Mutational analysis of a minibinder against bacterial NH(3)-dependent NAD(+) synthetase

Target sequence: MKPQNLHFDYGLVEAILVPFIRNEIRKFGFGSVVLGLSGGIDSAVVCELAVRALGVENVLALMMPYKTSSQESLDHAELMVDRLGIRYEIMPVTEVVDAFFATRPDASRLRRGNVMARSRMLCLYDVSARDGCLVLGTSNKTELMLGYGTMFGDMASAVNPIGDLYKTQIFGLARHLGIPAPLIDKPPSADLWEGQSDEADLGFSYEEVDQLLYMMLEERMDRDAILAEGIDSAFYQRVRSMVVRNQYKRMMPVIAKLSSRTPGIDFRYARDWQEVR

Starting binder, 94 residues: DEREELLELAERIQDGEESDEAFRQLRRIARSFSNPTIRQLIRFFLNAQDPDFREYLLALLISMVREEMRGRTNSKEVIEEFLEDYEDRFDRDR

The site centres on a target helix presenting hydrophobic Leu12, Ala15, Ile16 and Pro19, followed by polar Arg22, Asn23 and Lys27. The preceding loop contributes His7, Phe8 and Asp9. The binder meets this surface with helices 3, 4 and 5. All structures and binding outcomes here are computational predictions, not measurements.

Each trial is compared with the parent, the best design so far. Mutated residues always belong to the binder, and their contact partners to the target.

Trial 1. Met69→Leu + Leu83→Val. Met69 has no stable target contact, while Leu83, on helix 5, rests against target Pro19. The modelled interface improves, and this variant becomes the parent. Leu69 stays clear of the target, and Val83 meets Ala15 instead of Pro19. The shorter side chain may seat helix 5 better, although the two mutations are not separated.

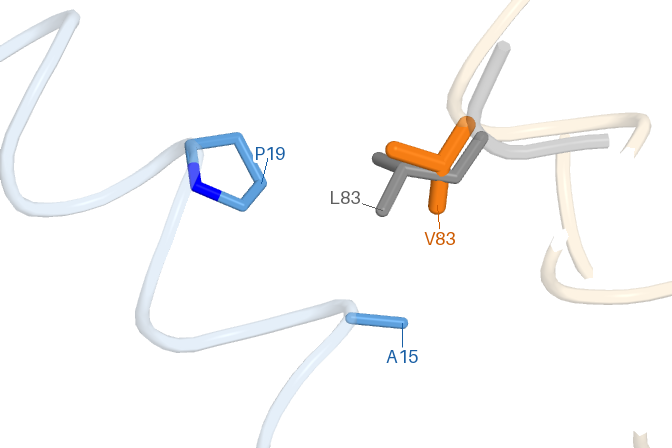
Leu83→Val near target Ala15 and Pro19, with the old side chain gray, the new one orange and target residues blue. Throughout, dashed lines are the polar contacts of just the one model drawn; a bond that most other predictions lack is treated as absent in the text.

Trial 2. Phe53→Met + Leu57→His + Leu60→Lys + Arg89→Lys. On helix 4, Phe53 contacts target Ile16 and Phe20, Leu57 contacts Ile16, and Leu60 grazes Leu12; Arg89 has no lasting partner. The variant is far less likely to bind, by the model, and is discarded. No reliable complex emerges, plausibly because histidine and lysine bring polarity and charge to a hydrophobic surface.

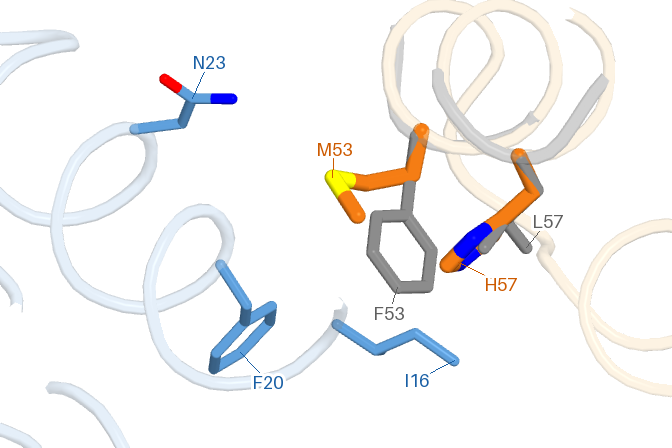
Phe53→Met + Leu57→His, superimposed on the parent's pose, with target Ile16, Phe20 and Asn23.

Trial 3. Phe44→Asp + Asp50→Arg. Phe44, on helix 3, lies against target Phe8, Leu12 and Ile16. Asp50, in a loop, forms a salt bridge with Lys27 but sits near like-charged Glu24. The pair is predicted to be strongly deleterious, and the parent stands. The model cannot place this binder with confidence. Burying a carboxylate among hydrophobic side chains is probably costly, and Arg50 could also repel Lys27.

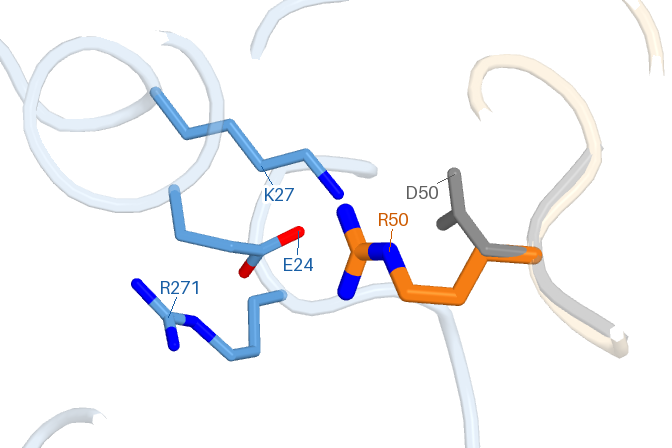
Asp50→Arg, superimposed on the parent's pose, with target Glu24, Lys27 and Arg271.

Trial 4. Ile79→Pro + Tyr86→Phe. Both lie on helix 5, where Ile79 touches target Leu12 and Tyr86 has no persistent contact. The modelled interface deteriorates, so neither mutation is kept. The binder shifts: Pro79 disengages and Val83 loses target Ala15, while Phe86 reaches Pro19 and binder Val78 meets Leu12 and Ala15. Proline, lacking a backbone hydrogen-bond donor, may distort the helix.

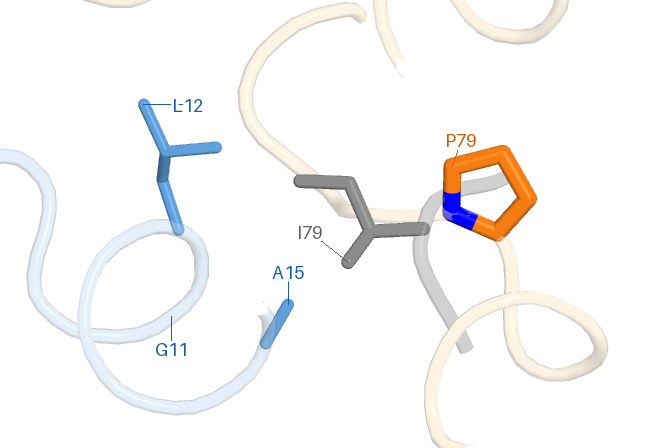
Ile79→Pro with target Gly11, Leu12 and Ala15.

Trial 5. Ser19→Thr + Phe44→Tyr + Phe53→Gln + Leu60→Gln. Loop residue Ser19 has no stable partner. Phe44 covers target Phe8, Leu12 and Ile16, Phe53 meets Ile16 and Phe20, and Leu60 brushes Leu12. The variant is predicted to bind much more weakly and is dropped. It has no dependable pose. Added polarity at one or more of the three contacting positions is a likely cause.

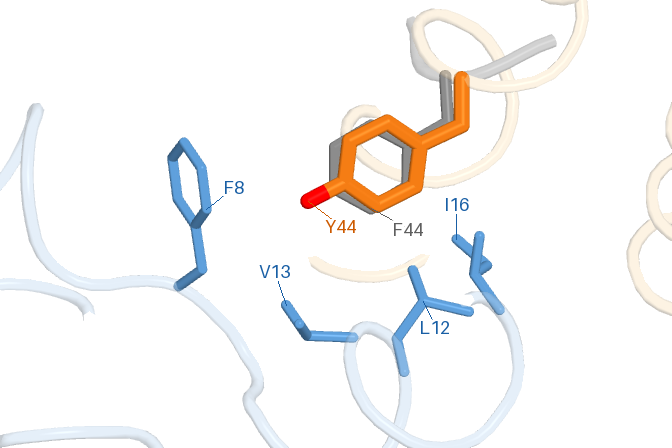
Phe44→Tyr with target Phe8, Leu12, Val13 and Ile16.

Trial 6. Leu41→Val + Phe44→Met. These helix 3 residues share target Leu12, and Phe44 also touches Phe8 and Ile16. The combination is predicted to be deleterious, leaving the parent unchanged. Both replacements keep the same partners, so the contacts do not explain the decline. Smaller valine and flexible methionine may fill the space less snugly.

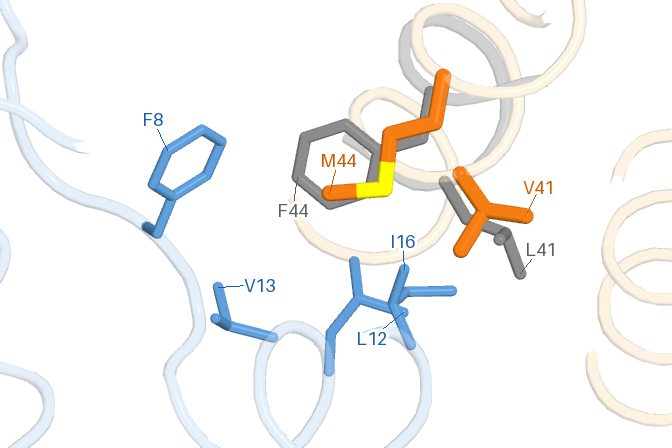
Leu41→Val + Phe44→Met with target Phe8, Leu12, Val13 and Ile16.

Trial 7. Phe44→Leu + Asp52→Gln + Tyr86→Glu + Glu87→Gln. Phe44 occupies the target's Phe8–Leu12–Ile16 patch, and Glu87, on helix 5, pairs with Arg22; the other two lack stable contacts. By the model, binding is less likely, and the parent is retained. Leu44 keeps the same partners, Gln52 skims Asn23, Glu86 remains free, and Gln87 hydrogen-bonds to Arg22. Binder Phe90 gains target Arg26, while binder Thr37 loses Leu12. Removing the aromatic ring may contribute, but no mutation is isolated.

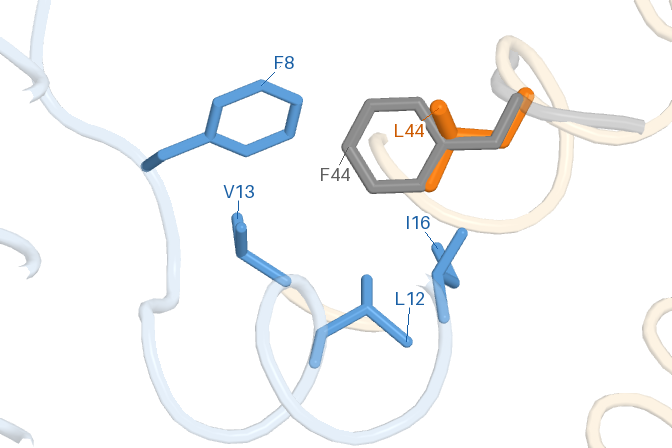
Phe44→Leu with target Phe8, Leu12, Val13 and Ile16.

Trial 8. Leu41→Phe + Glu87→Gln. Leu41 contacts target Leu12, and Glu87 forms its salt bridge with Arg22. The modelled interface deteriorates sharply, and the variant is set aside. No trustworthy pose is obtained. Since Gln87 still allows a defined complex in trial 7, crowding by Phe41 is the likelier cause.

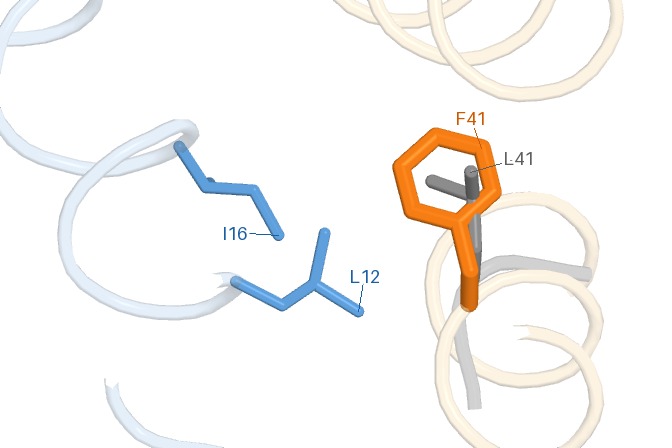
Leu41→Phe with target Leu12 and Ile16.

Trial 9. Phe53→Gln + Lys76→Gln. Phe53 rests on target Ile16 and Phe20, whereas Lys76, on helix 5, has no regular partner. The variant is predicted to bind more tightly and becomes the parent. Gln53 only grazes Ile16, and Gln76 lightly touches Asp9, Gly11 and His176. Such marginal contacts hardly explain the gain, but the ring at position 53 appears dispensable.

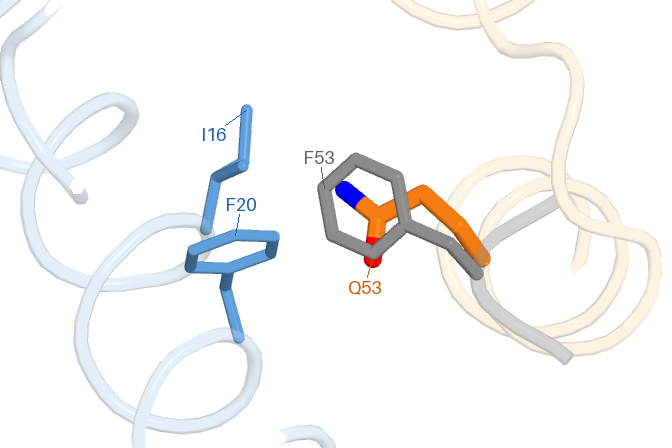
Phe53→Gln with target Ile16 and Phe20.

Trial 10. Glu55→Ala + Leu60→Phe. On helix 4, Glu55 makes no stable contact and Leu60 just reaches target Leu12. The pair is predicted to be roughly neutral and is not carried forward. Ala55 stays unengaged, Phe60 lies against Leu12 and Ala15, and binder Ile79 gains target Gly11. The extra packing brings no evident net benefit.

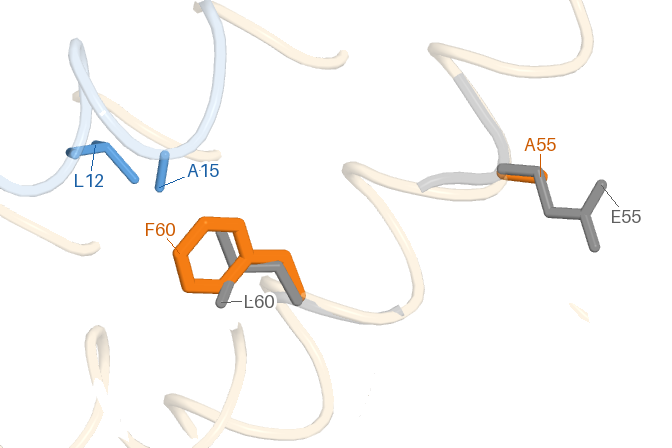
Glu55→Ala + Leu60→Phe with target Leu12 and Ala15.

Trial 11. Thr37→Arg + Asp52→Glu + Leu60→Phe + Glu87→Gln. Thr37, on helix 3, hydrogen-bonds to target Asp9 and touches Leu12. Asp52 skims Lys27 and Arg277, Leu60 brushes Leu12, and Glu87 pairs with Arg22. The set is predicted to be beneficial, and all four mutations enter the parent. Arg37 forms a salt bridge with Asp9 while retaining Leu12, Glu52 grazes Lys27, Phe60 covers Leu12 and Ala15, and Gln87 hydrogen-bonds to Arg22. Binder Leu41 loses Leu12, and binder Asp50 leaves both Lys27 and Glu24. The new charge pair is a plausible contributor, though it is not tested alone.

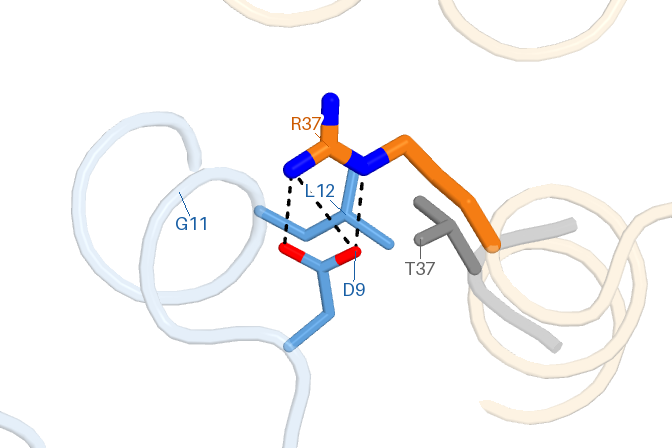
Thr37→Arg with target Asp9, Gly11 and Leu12.

Trial 12. Asp20→Glu + Phe44→Tyr. Asp20, on helix 2, has no stable contact, while Phe44 now touches target Phe8, Leu12, Val13 and Ile16. Much weaker binding is predicted, and the parent stands. Glu20 remains uninvolved, and Tyr44 keeps only Ile16. Binder Gln40 loses Phe8, and binder Asp50 returns to Lys27 and Glu24. With position 20 outside the interface, the likely cause is the tyrosine hydroxyl, which adds bulk and polarity within a hydrophobic patch.

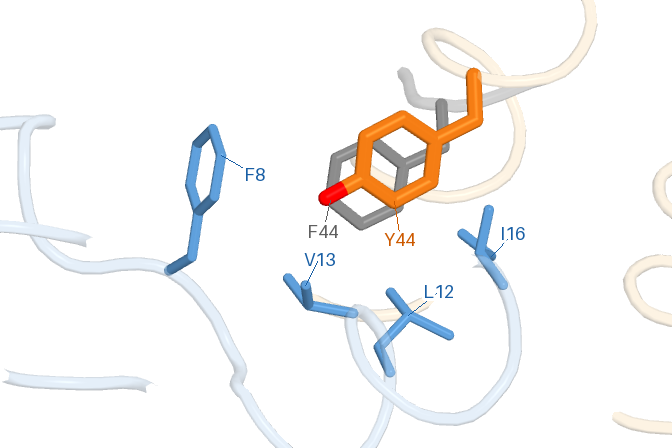
Phe44→Tyr beside target Phe8, Leu12, Val13 and Ile16.

Trial 13. Arg37→Thr + Phe44→Tyr. Arg37 pairs with target Asp9 and touches Leu12, and Phe44 fills the hydrophobic patch. The modelled interface deteriorates greatly, and neither mutation is adopted. Thr37 hydrogen-bonds to Asp9 but misses Leu12, while Tyr44 holds only Leu12 and Ile16. Binder Leu41 regains Leu12, and binder Asp50 again approaches Lys27 and Glu24. Because earlier parents carry Thr37, tyrosine is the stronger suspect, although the lost Asp9 salt bridge may add to the cost.

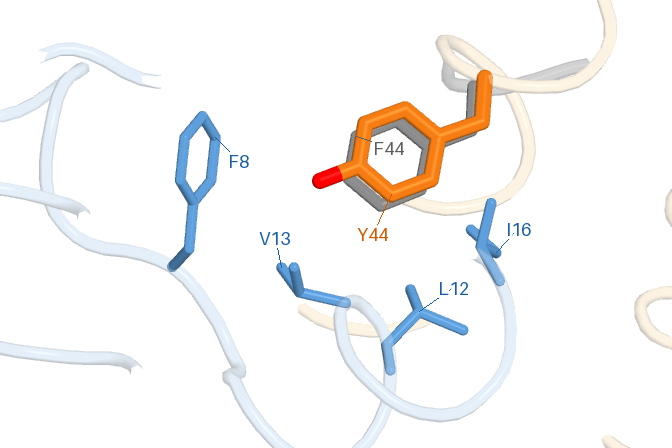
Phe44→Tyr near target Phe8, Leu12, Val13 and Ile16.

Trial 14. Arg37→Thr + Arg43→Glu + Phe44→Tyr + Gln87→Glu. Arg37 engages target Asp9 and Leu12, Phe44 the hydrophobic patch, and Gln87 the side of the site bearing Arg22; Arg43 has no lasting partner. The model makes this variant far less likely to bind, and it is discarded. Thr37 hydrogen-bonds to Asp9 and touches Leu12, Glu43 stays free, and Glu87 restores the Arg22 salt bridge. Binder Leu41, Asp50 and Ser75 gain target Leu12, Lys27 and Asp9, respectively. Tyr44 again lacks Phe8 and Val13, a loss that these gains apparently cannot offset.

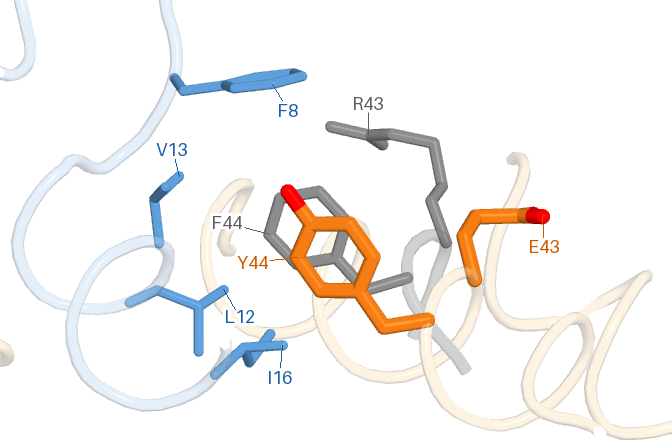
Arg43→Glu + Phe44→Tyr with target Phe8, Leu12, Val13 and Ile16.

Trial 15. Arg37→Lys + Gln40→Phe + Glu52→Met + Phe60→Ile. Arg37 contacts target Asp9 and Leu12, while Gln40, on helix 3, hydrogen-bonds to the Asp9 backbone and touches Phe8 and Leu12. Glu52 grazes Lys27, and Phe60 covers Leu12 and Ala15. The combination is predicted to be strongly deleterious, and the parent is retained. Lys37 keeps the salt bridge but loses Leu12, Phe40 meets His7, Phe8 and Asp9 without the hydrogen bond, Met52 skims Asn23, and Ile60 disengages. Binder Leu41 and Arg94 gain target Leu12 and Arg26, respectively. The missing hydrogen bond and reduced cover of Leu12 may both matter.

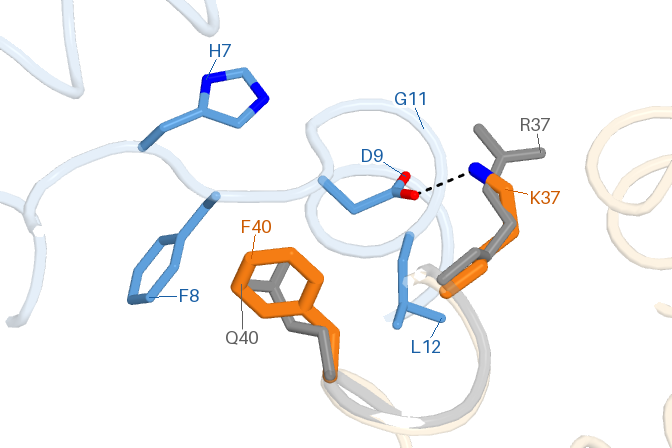
Arg37→Lys + Gln40→Phe with target His7, Phe8, Asp9, Gly11 and Leu12.

The best design, from trial 11, carries Thr37→Arg + Asp52→Glu + Phe53→Gln + Leu60→Phe + Met69→Leu + Lys76→Gln + Leu83→Val + Glu87→Gln. Its interface is modelled with confidence, and it is predicted to bind much more tightly than the starting binder.

Final sequence: DEREELLELAERIQDGEESDEAFRQLRRIARSFSNPRIRQLIRFFLNAQDPEQREYLLAFLISMVREELRGRTNSQEVIEEFVEDYQDRFDRDR

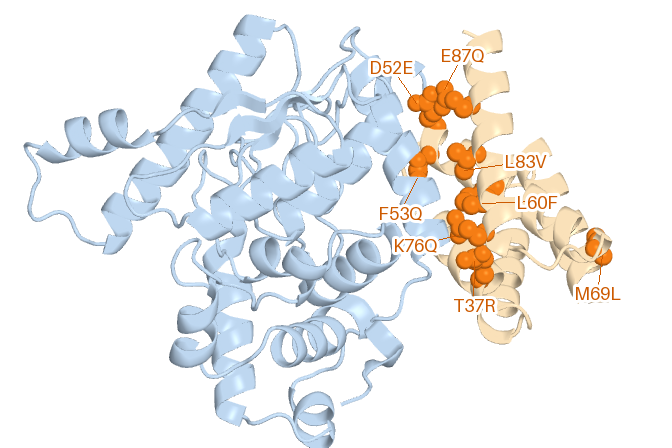
The final complex, with the target pale blue, the binder pale orange and side chains differing from the start as orange spheres.

The predictions favor close hydrophobic cover of target Phe8, Leu12, Val13, Ala15 and Ile16. Phenylalanine at binder position 44 is the clearest preference: every variant with aspartate, tyrosine, methionine or leucine there fares worse, though each carries other mutations. Binder Leu57, Phe60 and the compact Val83 complete this cover. Around it, the favored design has polar side chains: Arg37 pairs with target Asp9, Gln40 and Tyr56 hydrogen-bond to the target backbone at Asp9 and Ala15, and Gln87 hydrogen-bonds to target Arg22. Binder position 53 accepts glutamine. On the evidence of combined mutations, the predictions disfavor phenylalanine at binder positions 40 and 41, polar or charged residues at 57 and 60, and proline at 79.